Designing an antibody Fv against a Streptomyces S1 motif protein

The target is an S1 motif domain-containing protein from Streptomyces: MTHAESWQKAKDRYPVGSTARGVVKARFNFGVFLELEEAPAVKGFVDVVSYNPGDPGSETPAPLPEVGETVEGTVVSLVDRDQQIRLQVGPPPWEGRPRTE

The starting Fv, numbered sequentially along each chain, is: VH: QVQLVQSGAEVKKPGSSVKVSCKASGGSFSRSVISWVRQAPGQGLEYLGYIFVIRGYTNYNEKFKGRVTITADKSTSTAYMELSSLRSEDTAVYYCARDDYDENYFYGGMAVWGQGTMVTVSS VL: DVVMTQSPLSLPVTLGQPASISCRSSQSLQDLNGNELLNWFQQRPGQSPRRLIYKASNRDSGVPDRFSGSGSGTDFTLKISRVEAEDVGVYYCMQSTHQPVTFGQGTKLEIK

Computed backbone of the complex, before any changes:
């Protein structure tokens, strides 16, 4: 199976809004790359902004997961240039903000 | 057009703390990554840590773990670095530097720098 | 921590001549998308650092085209094709691929 065929299959399996689960394979300053359970040939990615598994009201943001940890999130974009599936873990940091008065 | 303006010079005694401010203008402060770097007289650059403003996520250089606290106030577009238990070897110019998160991922490149804040620690 | 080693540490150059500064990292700076978050900074005497190059080879806005960056993996180079008097200062490489961020020792460029 070619890389292009693998990427197309991954996009069909992981449409925007679906749930994806994977294992952290590399951790960098800006986020983590995942091997996705049902598309191991393509890259999953959670950036540091998108990793928010805790309560939004917490004073201590969750650290990025370690290599070997399992991560589950919602697919928020499919990036053709990098053949990369981007996930959001927990709510985006701007959601549920109280009104300021 | 992005600018960073830091608080003024400080003279401190050993054992005290200093808190340096870094006010940002231009761009979206919430999407900012603010890094802190120091430079002792005649020496090179030394990384202290950073904050992703939107999440409050911090990363610290282990050399300063326990002495450095980096925070941000979104309502004033100001980041802060507090260094505690000051020693004479903490005498340095302290810089804040900014990069913006983009839709692809954080590059962390310290694109824009503040003017620096001299902190002198002497008895 | 990723160690960044610059060479040379002192670089006297005749005006109008080329200059080259090496930066070597203790581990690869390439991420899984093939980007290398290696940056070059210039610090003129008495001034804050200024970024010249990001992602190994991309020149920042307003940086003269006589400055160029190259390299990959662990070996990177900053070149100045024709040194001008305003280029006097200290040059630092920095990696932001890995936590924590780390700088090279600096290279002091002087006009002979």
């Amino acid at each position: 199976m070619t890389h292009a065929e693998s990427w197309q299959k991954a996009k069909d399996r992981y449409p925007v809004g679906s749930t994806a689960r994977g294992v952290v394979k590399a951790r960098f300053n800006f986020g983590v790359f995942l091997e996705l359970e049902e598309a191991p040939a393509v890259k999953g990615f959670v950036d540091v902004v998108s990793y928010n598994p805790g309560d939004p009201g917490s004073e201590t943001p969750a650290p990025l997961p370690e290599v070997g940890e399992t991560v589950e999130g919602t697919v928020v974009s499919l990036v053709d240039r990098d053949q990369q599936i981007r996930l959001q873990v927990g709510p985006p940091p701007w959601e549920g903000r109280p009104r300021t008065e | 057009q992005v600018q960073l303006v830091q608080s003024g010079a400080e003279v401190k005694k050993p054992g005290s703390s200093v808190k340096v401010s870094c006010k940002a203008s231009g761009g979206s402060f919430s999407r900012s990554v603010i890094s802190w770097v120091r430079q002792a007289p005649g020496q090179g650059l030394e990384y202290l840590g950073y904050i992703f403003v939107i999440r409050g996520y911090t990363n610290y250089n282990e050399k300063f773990k326990g002495r450095v606290t980096i925070t941000a106030d979104k309502s004033t577009s100001t980041a802060y670095m507090e260094l505690s238990s000051l020693r004479s070897e903490d005498t340095a110019v302290y810089y804040c530097a900014r990069d913006d998160y983009d839709e692809n991922y954080f590059y962390g490149g310290m694109a824009v720098w503040g003017q620096g804040t001299m902190v002198t620690v002497s008895s | 921590d990723v160690v960044m080693t610059q060479s040379p540490l002192s670089l006297p150059v005749t005006l109008g001549q080329p200059a080259s500064i090496s930066c070597r990292s203790s581990q690869s700076l390439q991420d899984l998308n093939g980007n290398e978050l290696l940056n070059w900074f210039q610090q003129r005497p008495g001034q804050s650092p200024r970024r010249l190059i990001y992602k190994a080879s991309n020149r920042d806005s307003g940086v003269p085209d006589r400055f160029s960056g190259s390299g990959s993996g662990t070996d990177f180079t900053l070149k100045i094709s024709r040194v001008e008097a305003e280029d006097v200062g200290v040059y630092y490489c920095m990696q932001s691929t890995h936590q924590p961020v780390t700088f090279g020792q600096g290279t002091k460029l002087e006009i002979k």

All structures and binding outcomes here are computed rather than measured.

Step 1 combines heavy-chain R55K with light-chain H98M and Q99S. Arg55 hydrogen-bonds to the target backbone at Val48, Tyr51 and Ala62 and touches Val49, while His98 and Gln99 rest on target Phe28 and Asn29, respectively. What these edits do to predicted binding is strengthen it, and the result becomes the template, the design on which further edits are made. Lys55 gives up the bond to target Ala62, gains one to Asn52, and adds packing against Pro61 and Pro93. Met98 stays on target Phe28, and Ser99 only grazes Asn29. The lysine's new contacts may help, but no single edit can be credited.

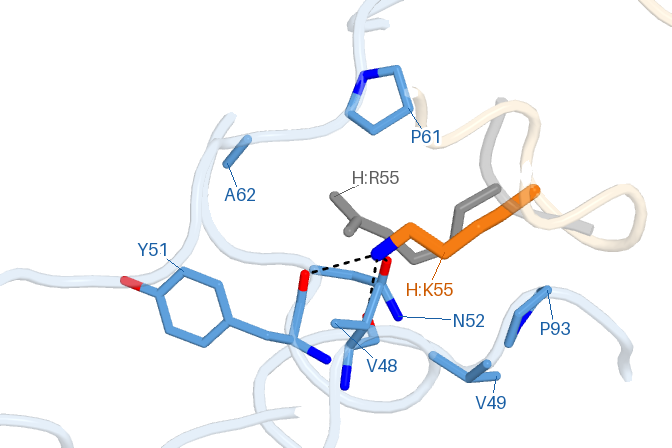
Heavy-chain R55K, with the old side chain gray, the new one orange, and target residues including Val48, Tyr51 and Asn52 blue. Dashes in these pictures mark polar contacts in a single prediction; only those that persist from model to model count as bonds in the text.

Step 2 makes light-chain M98F, where methionine lies against target Phe28. With M98F, predicted binding comes out about equal to the template's, so Met98 stays. Phenylalanine meets the same target ring, suggesting that an aromatic partner offers no special advantage.

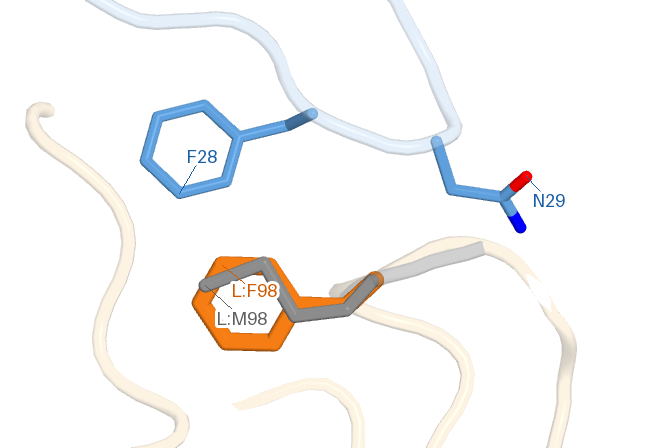
Light-chain M98F beside target Phe28 and Asn29.

Step 3 tries light-chain S99L, replacing the serine that grazes target Asn29. With S99L in place, modelled binding stays level, and Ser99 remains. Leucine does pack against Asn29, but nonpolar contact with this polar residue seems worth little.

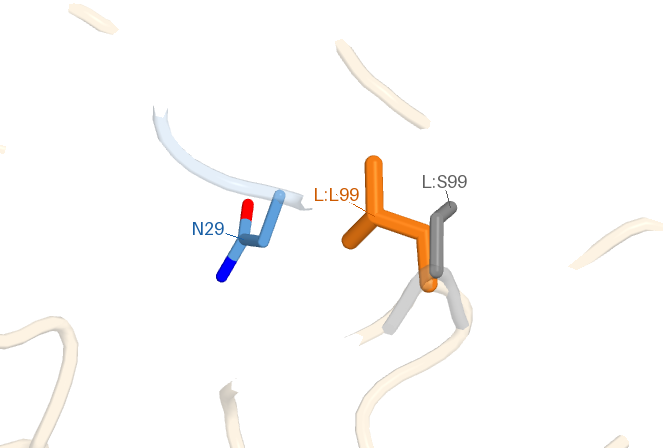
Light-chain S99L beside target Asn29.

Step 4 joins light-chain Q30V, L37R and M98A. Gln30 brushes target Phe28, Leu37 contacts target Phe30, and Met98 leans on Phe28. The predicted effect on binding is to weaken it greatly, and all three are dropped. The complex cannot be modelled reliably, so the new contacts are unknown. Adding charge and removing nonpolar bulk beside two aromatic rings could both hurt, but the edits cannot be judged separately.

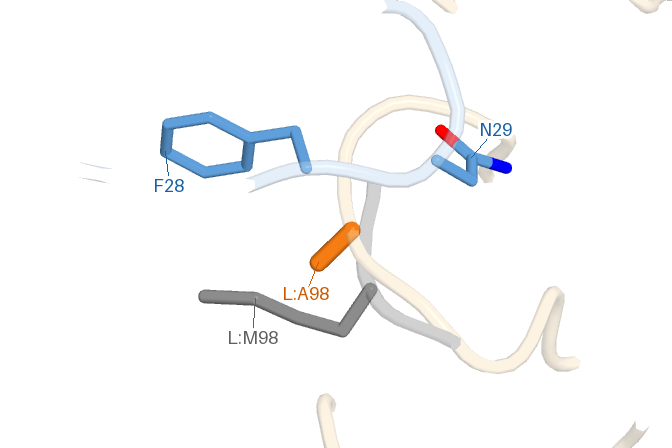
Light-chain M98A with target Phe28 and Asn29.

Step 5 makes heavy-chain Y50L. The tyrosine lies against target Asn29 and hydrogen-bonds to it, including to its backbone. With Y50L, computed binding comes out much like the template's, and Tyr50 is retained. Leucine has no lasting target contact, so the tyrosine's bonds may barely repay the cost of displacing water.

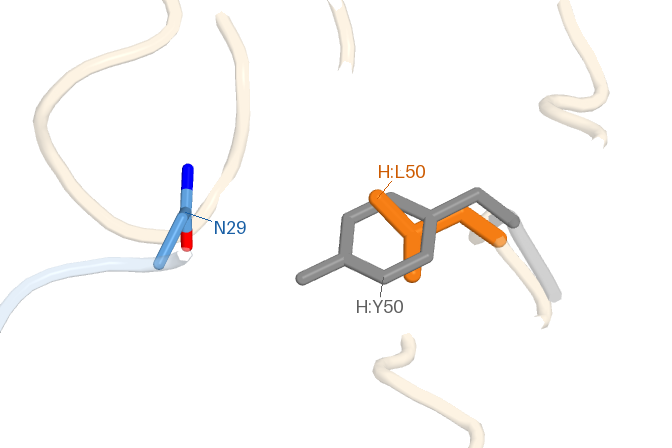
Heavy-chain Y50L near target Asn29.

Step 6 replaces the same tyrosine on target Asn29 through heavy-chain Y50I. With Y50I in place, predicted binding holds level, and the template stands. Isoleucine also lacks a stable contact, supporting the inference that these hydrogen bonds contribute little overall.

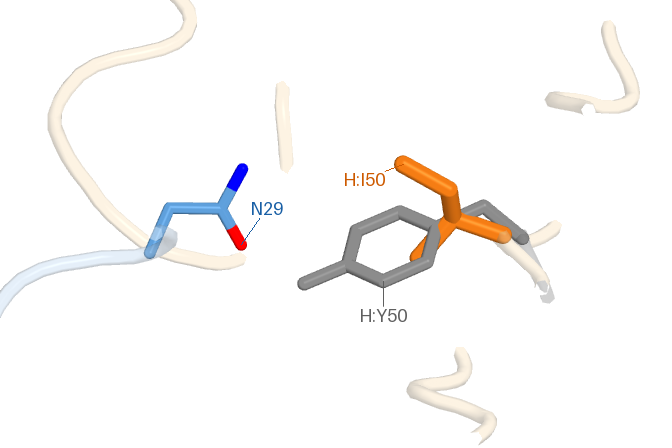
Heavy-chain Y50I near target Asn29.

Step 7 introduces light-chain L32P in CDR-L1, where leucine touches target Ala26 and Phe33. What L32P does to modelled binding is strengthen it, and it enters the template. Proline sits against target Phe28 and Phe33, and light-chain Ser99 gains a backbone hydrogen bond to target Asn29. Proline's ring packs well on aromatic faces and restricts its own backbone, so both fit and a steadier loop may contribute.

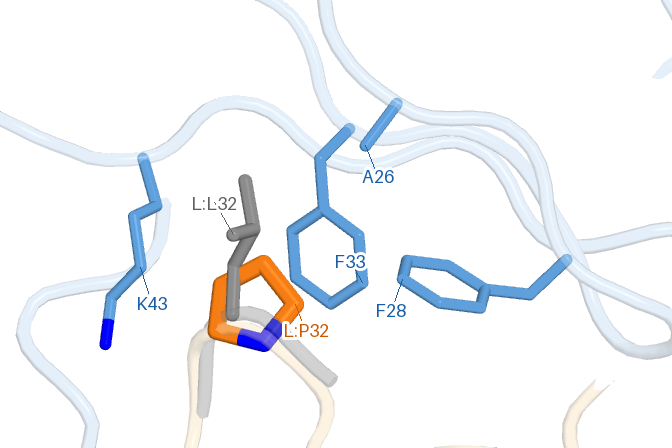
Light-chain L32P among target Ala26, Phe28, Phe33 and Lys43.

Step 8 makes heavy-chain E103Y in CDR-H3. The glutamate touches target Arg99, and its backbone hydrogen-bonds to target Arg86. With E103Y, binding is predicted to come out about equal to the template's, so Glu103 stays. Tyrosine loses the Arg99 contact but keeps the backbone bond, which suggests that the negative charge is dispensable.

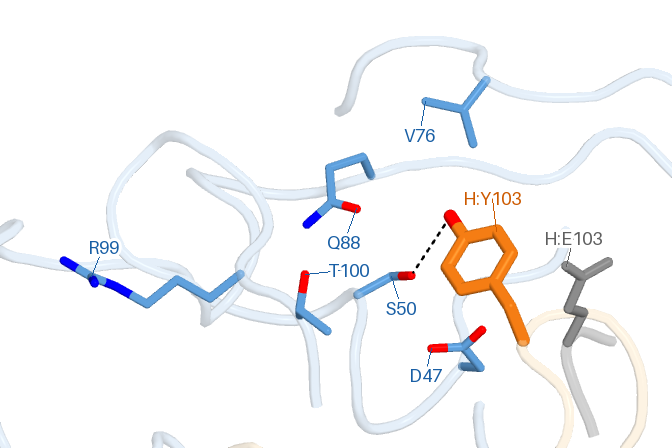
Heavy-chain E103Y with target residues including Asp47, Gln88 and Arg99.

Step 9 tries heavy-chain R31K in CDR-H1, where arginine rests against target Glu101. With R31K in place, computed binding stays level, and the edit is set aside. Lysine holds no persistent contact. Glu101 ends the target chain and may be too mobile to offer much grip.

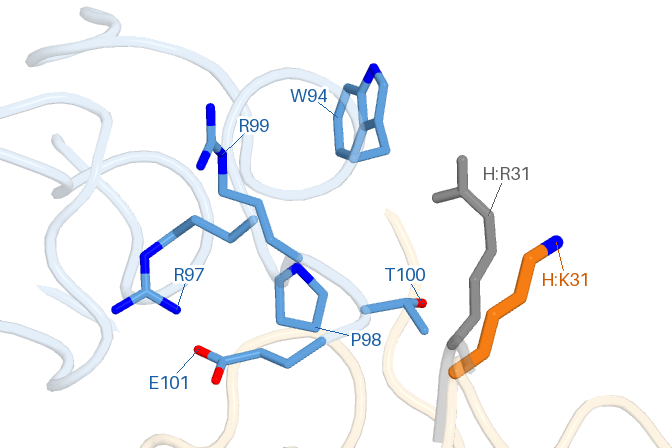
Heavy-chain R31K near target Trp94, Arg99 and Glu101.

Step 10 makes heavy-chain I54V in CDR-H2. Isoleucine fits against target Val49, Pro93 and Trp94. What I54V does to predicted binding is leave it about as is, and Ile54 remains. Valine loses Trp94 but still reaches Val49 and Pro93, apparently covering enough of this hydrophobic patch.

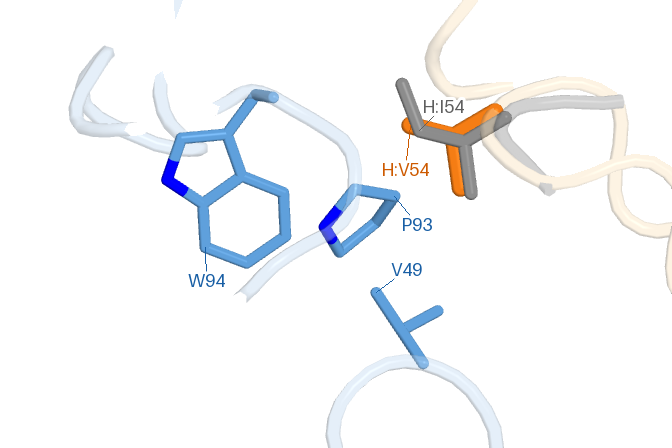
Heavy-chain I54V with target Val49, Pro93 and Trp94.

Step 11 returns to the arginine on target Glu101 with heavy-chain R31Q. With this edit, modelled binding comes out close to the template's, which keeps Arg31. Glutamine only skims target Arg99, so neither the Glu101 contact nor a positive charge appears necessary here.

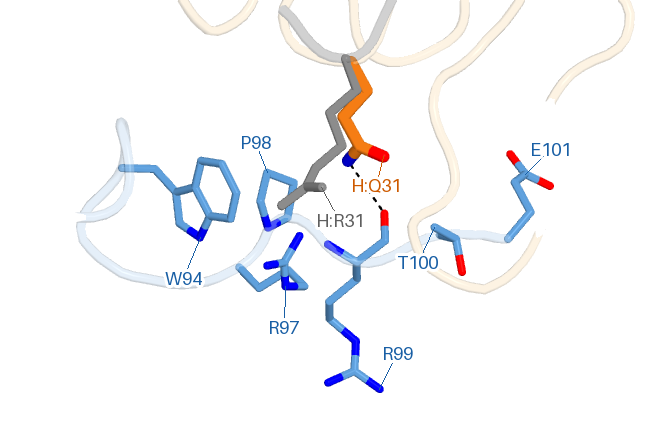
Heavy-chain R31Q near target Trp94, Arg99 and Glu101.

Step 12 makes heavy-chain I54K, again replacing the isoleucine on target Val49, Pro93 and Trp94. With I54K in place, predicted binding falls, and the edit is dropped. Lysine keeps only Trp94, and neighbouring heavy-chain Lys55 loses its packing against target Val48. Set beside the valine result, this suggests that Val49 and Pro93 are the contacts that count, and that a charged side chain suits them poorly.

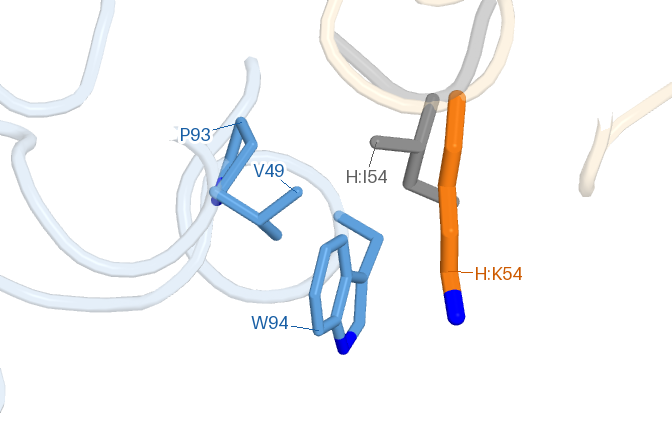
Heavy-chain I54K with target Val49, Pro93 and Trp94.

Step 13 tries light-chain T97A in CDR-L3. Threonine touches target Phe28 and forms a backbone-to-backbone hydrogen bond with target Asn29. The computed effect of T97A on binding is to strengthen it, and it joins the template. Alanine preserves both interactions, and light-chain Leu37 now reaches Phe28 as well. Removing a branched, partly polar side chain may let the light chain settle more closely around that ring.

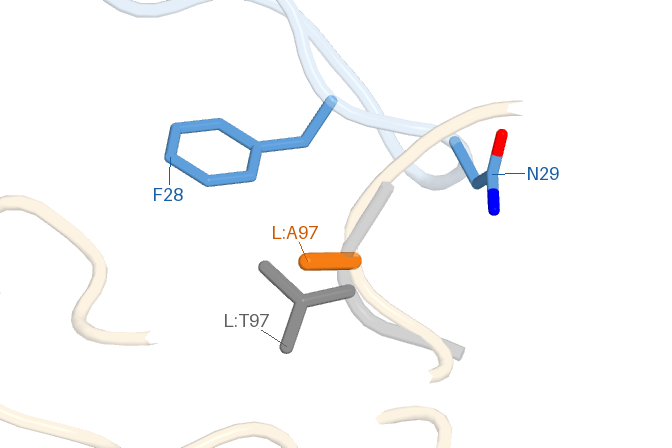
Light-chain T97A beside target Phe28 and Asn29.

Step 14 combines heavy-chain F52Y and K55R with light-chain S96N. Phe52 contacts target Val48 and Val49, Lys55 hydrogen-bonds to target Val48, Tyr51 and Asn52, and the Ser96 backbone bonds to target Asn29. With these edits, predicted binding comes out about equal to the template's, and none is kept. Tyr52 touches only Val48, Arg55 exchanges the Asn52 bond for one to target Ala62, and Asn96 keeps the backbone bond. The edits may each be neutral, or their effects may cancel.

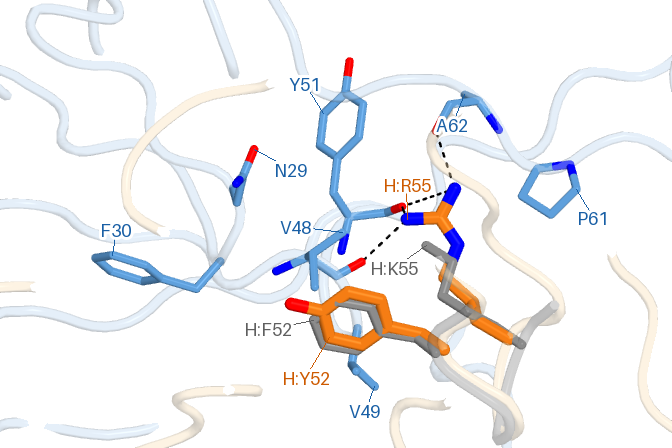
Heavy-chain K55R and F52Y with target residues including Val48, Val49, Tyr51 and Ala62.

Step 15 groups heavy-chain S28D and K55R with light-chain S99L. Ser28 has no regular target partner, Lys55 adds to its hydrogen bonds by packing against target Val48, Val49, Pro61 and Pro93, and the Ser99 backbone bonds to target Asn29. With these in place, modelled binding falls sharply, and the template is unchanged. Asp28 finds no partner either. Arg55 bonds to Val48 and Tyr51 but packs only against Pro93. Leu99 touches Asn29, yet both it and light-chain Met98 lose their backbone bonds to it. Heavy-chain Tyr105 also leaves target Asp47 and Arg86. These scattered losses may explain the fall, but no one edit can be blamed, particularly as K55R and S99L are tolerated in other settings.

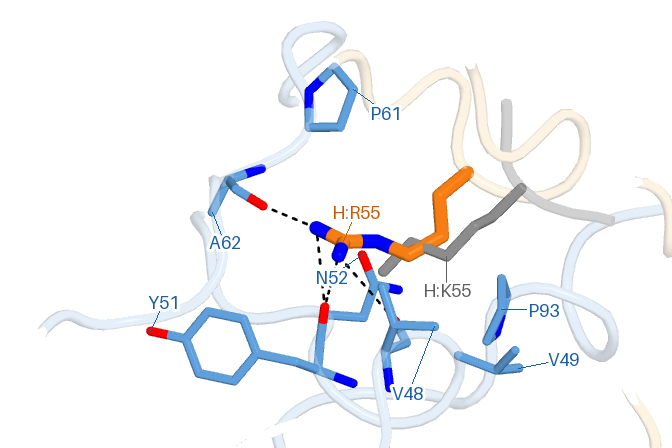
Heavy-chain K55R with target residues including Val48, Tyr51, Asn52 and Pro93.

Step 16 makes heavy-chain K55F, replacing the lysine bonded to target Asn52 and the backbone of Val48 and Tyr51. What K55F does to predicted binding is weaken it greatly, so Lys55 stays. Phenylalanine retains the packing against target Val48, Val49, Pro61 and Pro93 but makes none of those hydrogen bonds. Heavy-chain Tyr105 also loses target Asp47, and light-chain Met98 its bond to target Asn29. The likely lesson is that the target's backbone carbonyls here need a hydrogen-bond donor, which lysine and arginine both supply.

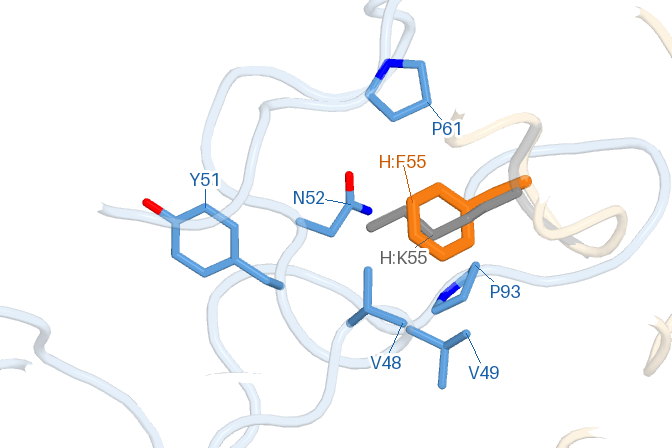
Heavy-chain K55F with target residues including Val48, Tyr51, Asn52 and Pro61.

The best design is the template from step 13, carrying heavy-chain R55K and light-chain L32P, T97A, H98M and Q99S. It is predicted to bind far better than the starting Fv, and its interface is modelled with confidence.

Its sequence is: VH: QVQLVQSGAEVKKPGSSVKVSCKASGGSFSRSVISWVRQAPGQGLEYLGYIFVIKGYTNYNEKFKGRVTITADKSTSTAYMELSSLRSEDTAVYYCARDDYDENYFYGGMAVWGQGTMVTVSS VL: DVVMTQSPLSLPVTLGQPASISCRSSQSLQDPNGNELLNWFQQRPGQSPRRLIYKASNRDSGVPDRFSGSGSGTDFTLKISRVEAEDVGVYYCMQSAMSPVTFGQGTKLEIK

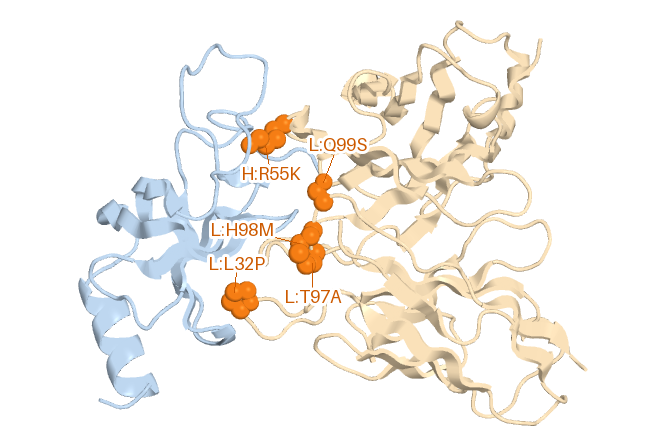
The whole final complex, with the target pale blue, the binder pale orange, and side chains that differ from the start as orange spheres.

The predictions favor a binder that holds two regions of this target. Around target Val48, Val49 and Pro93, they favor a long hydrogen-bond donor at heavy-chain position 55, lysine in the best design, beside isoleucine or valine at 54. Heavy-chain Phe52 and Tyr57 add aromatic packing there. Around target Phe28, Asn29, Phe30 and Phe33, they favor compact nonpolar light-chain residues, proline at 32 and alanine at 97, with Leu37 against the rings and the backbone of positions 96 to 99 bonded to Asn29. Heavy-chain positions 31, 50 and 103 tolerate the replacements tried. The predictions argue against a charged residue at heavy-chain 54 and a purely nonpolar ring at 55 and, less certainly, against combinations that put charge beside the target's phenylalanines or disturb the backbone bonds to its Asn29.